# Reading a minibinder interface on a GntR regulator

The binder covers a largely helical surface of a GntR-family transcriptional regulator from Caldicellulosiruptor, where nonpolar side chains lie among charged ones. The 66-residue minibinder meets it mainly through its second and third helices.

Target sequence: MIEFNPNVPIYLQVLEYLKKQIISGKIRPGEKLPSVREMAQKFNINPNTAQRVFQELEREGLSKTERGIGNFVTSDTKLIHDLKEKMAEKIIEDFILAMKEIGYDQQEILNLLNEKLNGEE

Starting binder: MQTLKELKEKLPKEVRGSFKLALNRKFVKTYIDEDGTKRYSPEALEIGFEMWEDLKEDKKYLKENP

Computed backbone of the complex, before any changes:
Amino acid sequence: MIEFNPNVPIYLQVLEYLKKQIISGKIRPGEKLPSVREMAQKFNINPNTAQRVFQELEREGLSKTERGIGNFVTSDTKLIHDLKEKMAEKIIEDFILAMKEIGYDQQEILNLLNEKLNGEE
Amino acid sequence: MQTLKELKEKLPKEVRGSFKLALNRKFVKTYIDEDGTKRYSPEALEIGFEMWEDLKEDKKYLKENP
């Protein structure tokens, strides 16, 4: 169950959650997504919010509507891979900026990352 | 094209704290000028006002459906 941050629009938080499920493979390419009603009930959100989530997924090409059948995750695995890379690049950019704000330089960031990755599973 | 500070000044106080996060999640295009200052494409302001409406609608729904 997702606990929403009240300072961020709910649809963005649900959208981000679903994107992560798709890029990680927990929701497979071509898989059928829940209906708007089912989505709203699952997350305990406004049905209009659930509809907006689907609209945004489709705008990004991650899903498509099969008229009279439902919404499906794209079968375009290249698009899913490209989104994964784009999201990873953004995470790295934000991480680097945050580390520099507390006084780390490039080499110190690299050293700390190596220590954490080698010392943890 | 406007800076994050200029955009925040035009937006309600309620959205300012999470505005940058929203712009990033929607991959709003940016430009870095010759002074190193990041500027956002014109749709950034519209997104901020949409965000404010979204937050108001979220709060209304939660009050009515606790």

Every structure and outcome here is computed, and none is measured in an assay. Mutations always belong to the binder. Each variant is compared with the template, the best design so far, which begins as the starting binder.

## R25T/T30R

Problem: Is predicted binding tighter, looser or the same with R25T/T30R?

Solution: About the same, so the template stays. In helix 2, Arg25 rests against target Glu16; threonine also reaches Leu12 and Leu15, and its backbone hydrogen-bonds to Lys19. On strand 1, Arg30 adds salt bridges to target Glu93 and Asp94. Binder Glu57 loses its hydrogen bond to Asn46, and gains and losses may cancel.

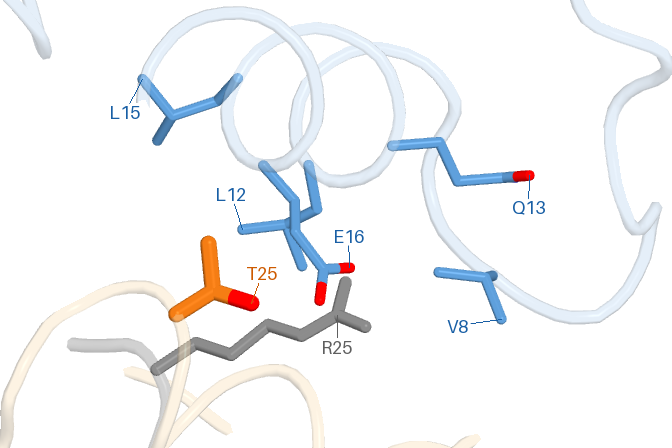
R25T near target Leu12, Leu15 and Glu16, with the old side chain gray, the new one orange and target residues blue. Dashes in these pictures mark polar contacts in a single prediction; some don't hold up in repeat predictions, and the text doesn't count them.

## L55D/Y61S

Problem: Does L55D/Y61S destabilize the modelled complex?

Solution: Yes, greatly, and the binder cannot be placed reliably. In the template's helix 3, Leu55 covers target Asn7, Val8 and Pro9, while Tyr61 lies against Ile45 and Asn46. Aspartate and serine probably make poor substitutes for those broad side chains.

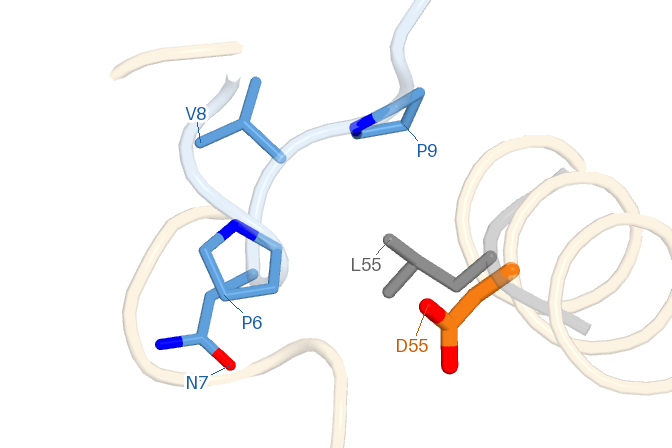
L55D, laid onto the earlier pose, near target Asn7, Val8 and Pro9.

## D54I/L55M

Problem: Should we expect D54I/L55M to improve the binder?

Solution: No, expect a decline, with an uncertain pose. Binder Asp54, in helix 3, touches target Pro9 and Tyr11 and pairs with Arg52. Isoleucine drops the charge and branches close to the backbone, while methionine reshapes neighboring position 55. Either could spoil the fit.

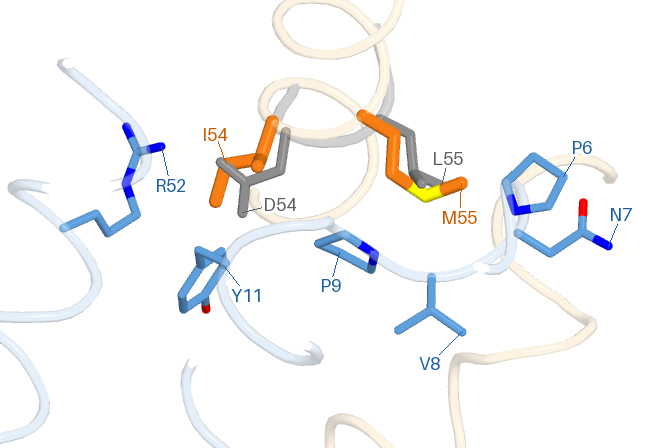
D54I/L55M near target Val8, Pro9, Tyr11 and Arg52.

## E57H/D58P

Problem: What is the predicted verdict on E57H/D58P?

Solution: Much looser, with no dependable pose. In the template, Glu57 hydrogen-bonds to target Asn46, and Asp58 to the backbone of Ile10. Proline cannot replace the latter bond and may distort helix 3, though histidine could share the blame.

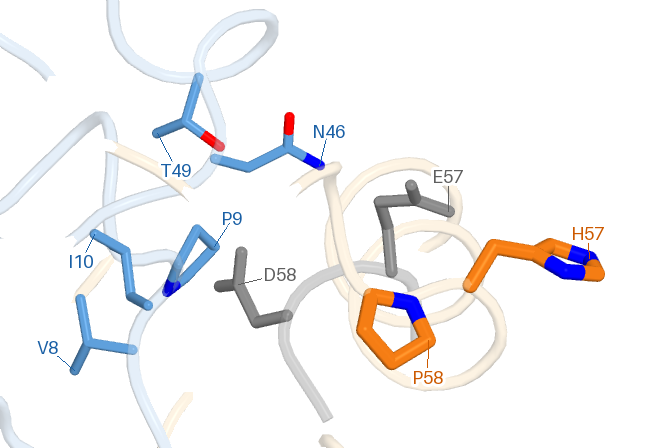
E57H/D58P, laid onto the earlier pose, near target Ile10 and Asn46.

## M51N/D54M

Problem: Is the association predicted to be less stable with M51N/D54M?

Solution: Yes, and the binding mode becomes unclear. Binder Met51 and Asp54, a helical turn apart, both touch target Pro9. Asparagine offers that ring less nonpolar surface, which methionine at 54 may fail to make up.

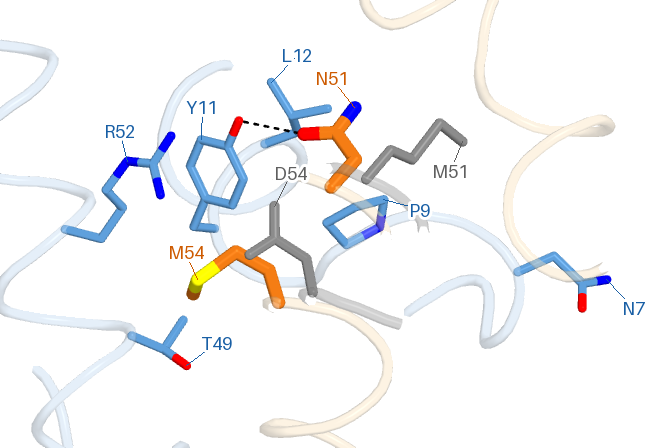
M51N/D54M near target Pro9, Tyr11 and Arg52.

## A22R/L55N

Problem: Would we expect a better binder from A22R/L55N?

Solution: No, expect a steep decline and no trustworthy placement. Binder Ala22, in helix 2, only grazes target Leu12. Arginine may crowd that spot, while asparagine at 55 removes leucine's hydrophobic cover for target Val8 and Pro9.

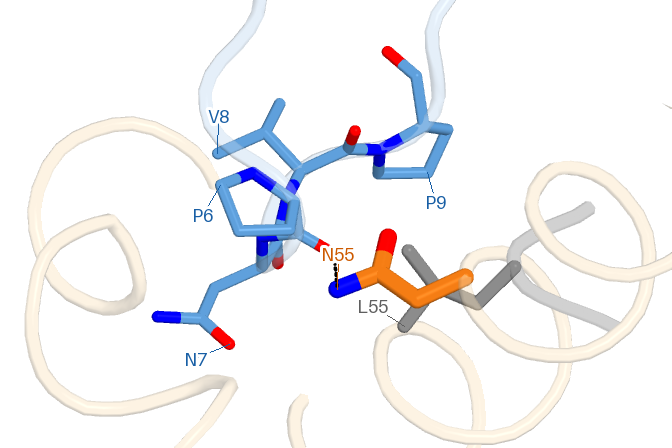
L55N near target Asn7, Val8 and Pro9.

## K26R/D58A

Problem: Does K26R/D58A tighten or loosen predicted binding?

Solution: It loosens it greatly, leaving the pose unresolved. In helix 2, Lys26 hydrogen-bonds to target Tyr11 and pairs with Glu56. Arginine keeps the charge in a bulkier form, while alanine at 58 cannot bond to the target's Ile10 backbone. Both may contribute.

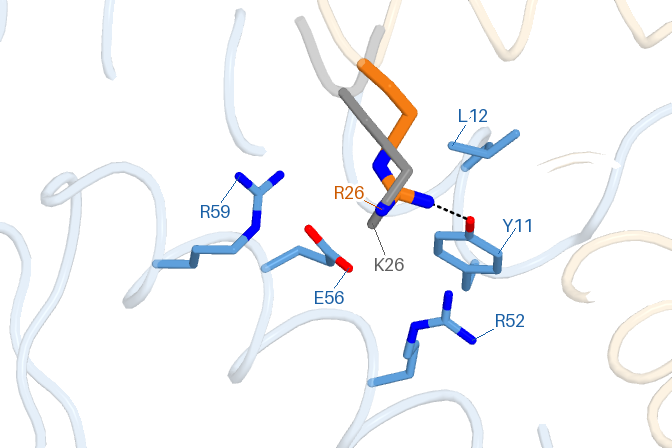
K26R near target Tyr11, Glu56 and Arg59.

## R25N/L55D

Problem: Does the computed complex lose stability with R25N/L55D?

Solution: Yes, by a wide margin, and no reliable pose emerges. Asparagine shortens the side chain lying against target Glu16. Aspartate again puts charge where the binder meets target Val8 and Pro9, a plausible cause given the other polar replacements of Leu55.

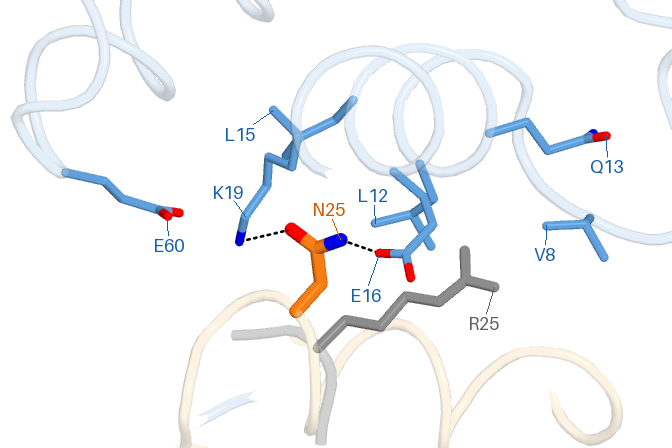
R25N near target Leu12, Leu15 and Glu16.

## N24Y/Y61L

Problem: Is improvement expected from N24Y/Y61L?

Solution: No, a large decline is expected, with the binder's position in doubt. Asn24, in helix 2, lies against target Lys90. This variant adds an aromatic ring there and removes the one beside target Ile45 and Asn46; their effects cannot be separated.

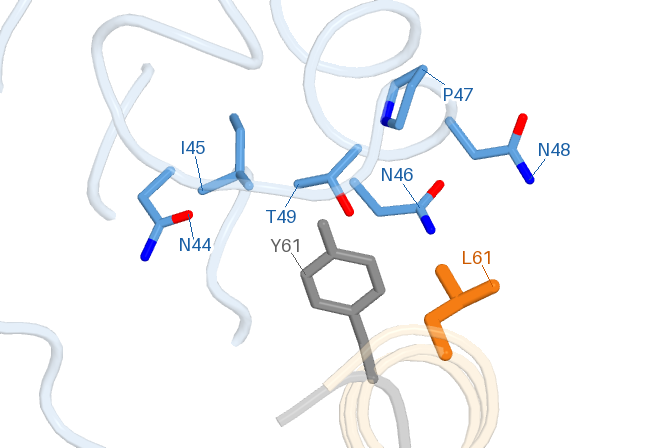
Y61L near target Ile45, Asn46 and Pro47.

## R25T/D54L

Problem: Tighter, looser or unchanged: what is predicted for R25T/D54L?

Solution: Much tighter, and this becomes the template. Thr25 again reaches target Leu12, Leu15, Glu16 and Lys19, now also hydrogen-bonding to Glu16. Leu54 gives up the salt bridge but nestles against target Pro9, Tyr11 and Arg52. Binder Leu21 and Ala22 settle onto Leu12 and Ile32 meets Glu93, while hydrogen bonds to Asn7 and Asn46 disappear.

Better nonpolar packing probably explains the gain. Neither mutation is tested alone, and the earlier isoleucine and methionine variants show that a hydrophobic residue at 54 guarantees nothing.

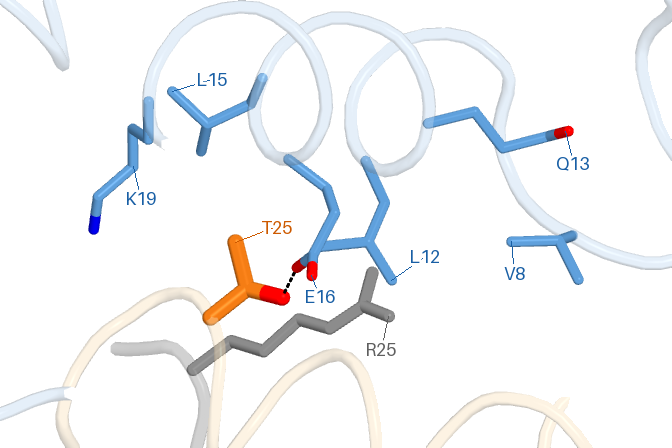
R25T near target Leu12, Leu15, Glu16 and Lys19.

## T30S/E57P

Problem: Does T30S/E57P weaken the modelled association?

Solution: Yes, sharply. Serine preserves the new template's hydrogen bond from Thr30 to target Lys90. Proline removes the salt bridge Glu57 now makes with target Arg52 and may bend helix 3. Binder Leu21 and Ala22 also leave Leu12.

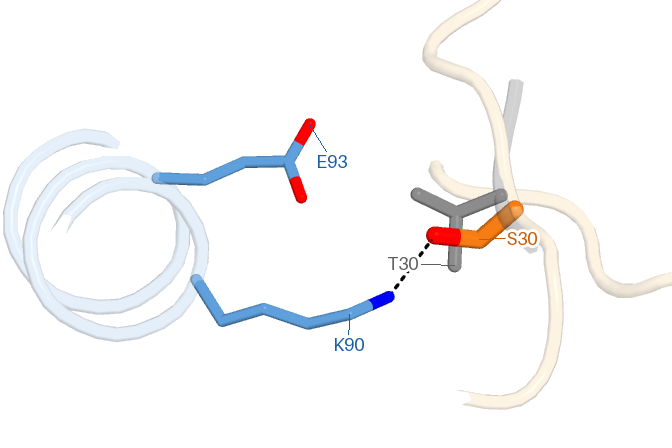
T30S near target Lys90 and Glu93.

## K26R/K38E

Problem: Should K26R/K38E be expected to help?

Solution: No, expect a major decline. Arg26 keeps lysine's bonds to target Tyr11 and Glu56 but approaches the positive Arg59. On strand 2, Lys38 pairs with target Glu93 and Asp94; glutamate faces those acids with a like charge. Repulsion at either site may outweigh its new salt bridge to Lys90.

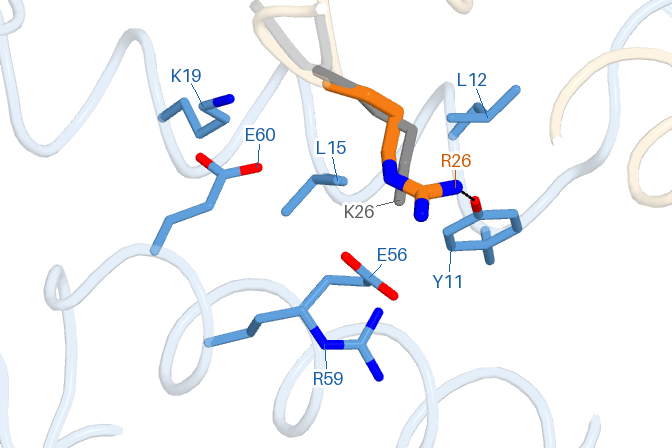
K26R near target Tyr11, Glu56 and Arg59.

## E14N/T30P

Problem: How does predicted binding respond to E14N/T30P?

Solution: It is much looser. Binder position 14, in helix 2, only brushes target Asn7 either way. Proline loses Thr30's hydrogen bond to target Lys90 and may disturb strand 1. Binder Asn24 also loses its bond to Asp94, and Leu21 and Ala22 lose Leu12.

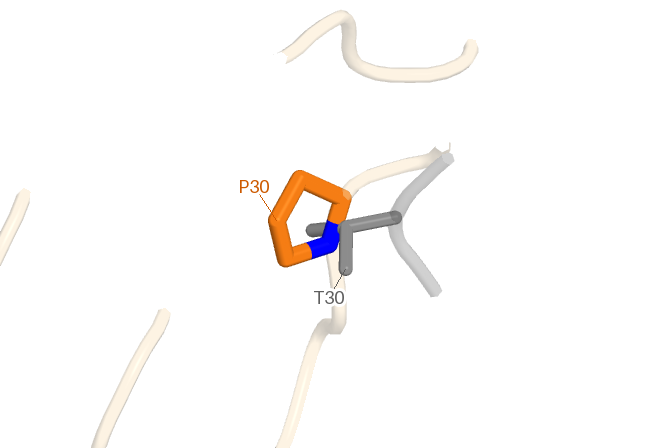
T30P, with the old binder laid onto the new pose and no target residue close enough to draw.

## S18V/A22L

Problem: Does S18V/A22L make the predicted association less stable?

Solution: Yes, far less, and the pose is unreliable. The template's small Ser18 and Ala22 sit against target Val8 and Leu12. Larger side chains could hold helix 2 away, even though their nonpolar chemistry seems suitable.

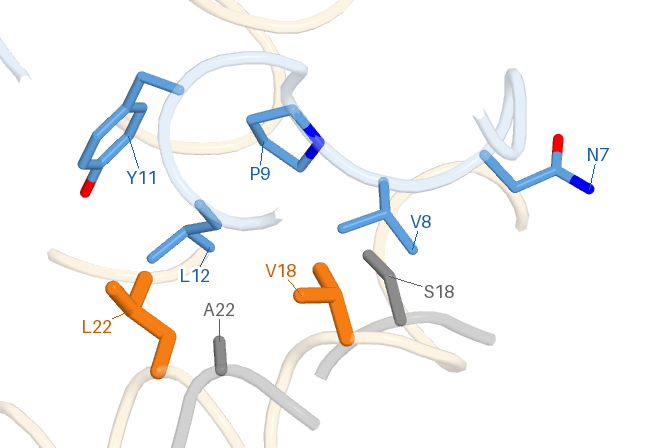
S18V/A22L near target Val8 and Leu12.

## F27Y/Y61F

Problem: If we introduce F27Y/Y61F, should we expect progress?

Solution: No, expect a large setback. In a binder loop, Phe27 touches target Lys19, Leu83, Lys86 and Met87; tyrosine keeps only Lys19, adding a hydrogen bond to it. Phe61 retains target Ile45 and Asn46 but loses Pro47. Moving a hydroxyl between these rings seems to cost packing at both.

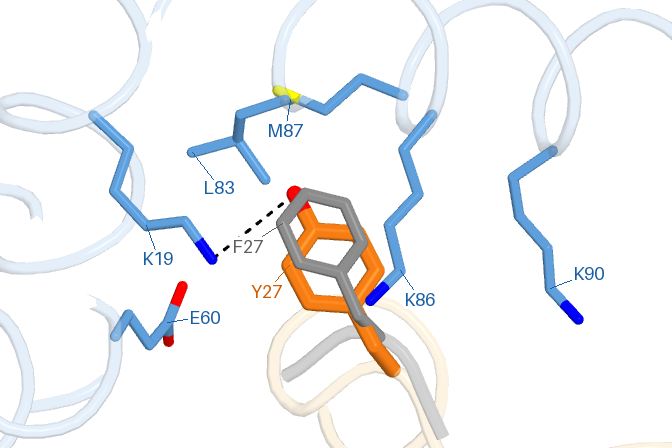
F27Y near target Lys19, Leu83, Lys86 and Met87.

## K26R/Y61T

Problem: What verdict does the prediction give K26R/Y61T?

Solution: Much looser. Arg26 again keeps its partners while nearing target Arg59. Threonine only skims target Asn46, whereas Tyr61 spans Ile45 through Pro47. Repulsion and lost coverage are both plausible causes.

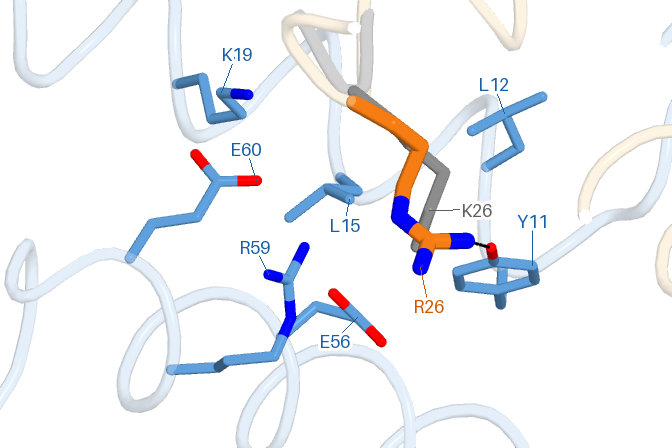
K26R near target Tyr11, Glu56 and Arg59.

## A22G/F27W

Problem: Is the modelled complex less stable with A22G/F27W?

Solution: Yes, considerably. Gly22 lacks the methyl group that meets target Leu12 and may loosen helix 2. Trp27 gains a hydrogen bond to target Glu60 but loses Leu83. Binder Leu21 leaves Leu12 too, suggesting a poorer overall fit.

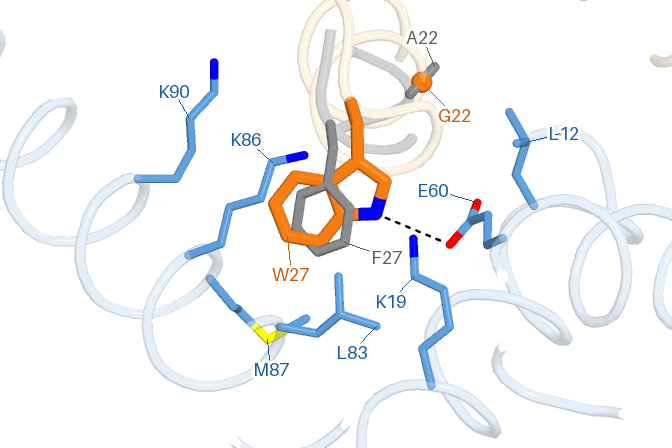
A22G/F27W near target Leu12, Glu60, Leu83 and Met87.

## S18D/N24E

Problem: Can we expect S18D/N24E to improve binding?

Solution: No, expect a severe decline, without a credible pose. In the template, Ser18 touches target Val8 and Asn24 hydrogen-bonds to target Asp94. The mutations would put one acid beside a nonpolar group and another beside a like charge, both probably unfavorable.

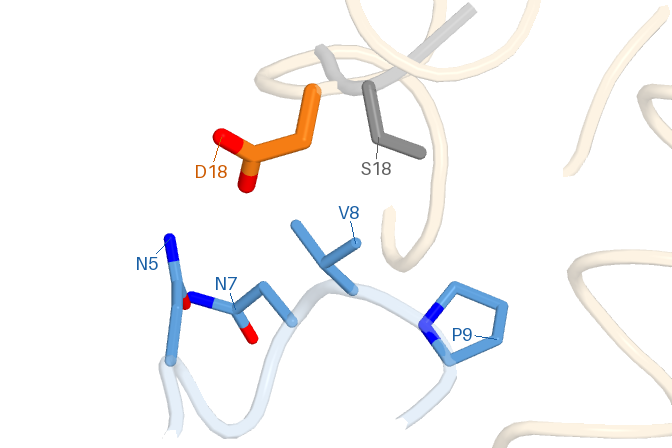
S18D near target Asn7, Val8 and Pro9.

## N24F/F27N

Problem: Is N24F/F27N predicted to bind more tightly, more loosely or the same?

Solution: More tightly, and it becomes the template. Phe24 trades the hydrogen bond to target Asp94 for packing against Met87, Lys90 and Ile91. Asn27 keeps only Leu83 of its old partners and hydrogen-bonds to Lys90. Binder Lys20 gains a salt bridge to Asp94, while Lys38 loses some packing.

The ring at 24 may take over Met87 from the one at 27. The earlier decline with tyrosine at 24, where Phe27 remained and Tyr61 was replaced, suggests that context matters.

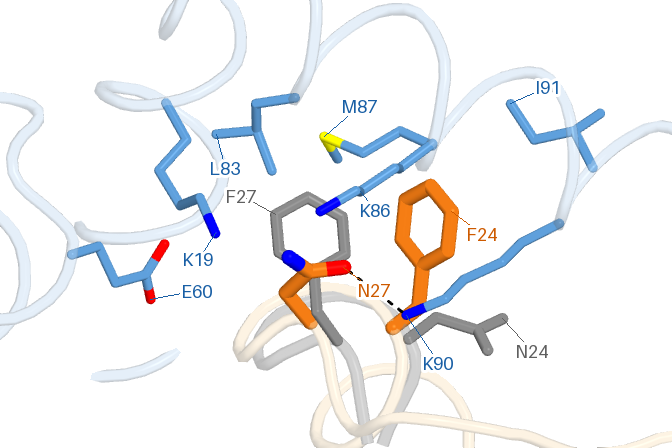
N24F/F27N near target Leu83, Met87, Lys90 and Ile91.

## What the target wants

The best design carries N24F/R25T/F27N/D54L. It has a confidently modelled interface and is predicted to bind much better than the starting binder.

Final binder: MQTLKELKEKLPKEVRGSFKLALFTKNVKTYIDEDGTKRYSPEALEIGFEMWELLKEDKKYLKENP

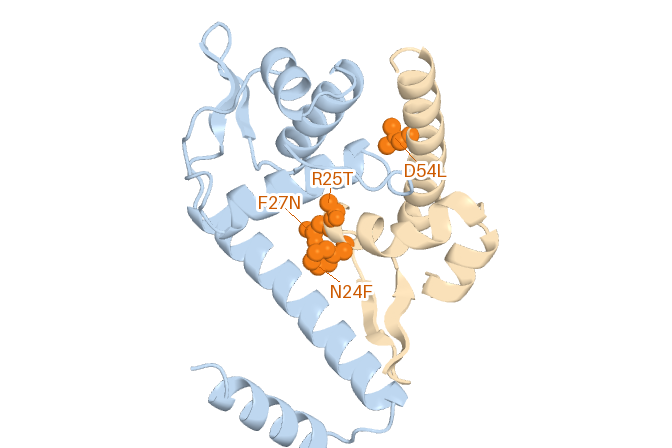
The final complex, with the target pale blue, the binder pale orange and side chains that differ from the start as orange spheres.

Because every variant pairs mutations, preferences at single positions are inferences. The predictions favor nonpolar cover for target Val8, Pro9, Tyr11 and Leu12, supplied by binder Leu21, Met51, Leu54 and Leu55, with small Ser18, Ala22 and Thr25 alongside. Leu21 leaves Leu12 in every reliably placed variant that declines from the R25T/D54L template. They also favor Phe24 against target Met87 and Ile91, paired with Asn27, and Tyr61 against target Ile45 and Asn46.

Around this packing, the favored design matches polar groups: binder Lys26 with Tyr11 and Glu56, Glu57 with Arg52, Asp58 with the Ile10 backbone, Lys38 with Glu93 and Asp94, and Lys20 with Asp94.

The predictions discourage polar residues at binder position 55, extra bulk at 18 and 22, arginine at 26, replacing Tyr61, acids facing target Glu93 and Asp94, and proline in strand 1 or helix 3.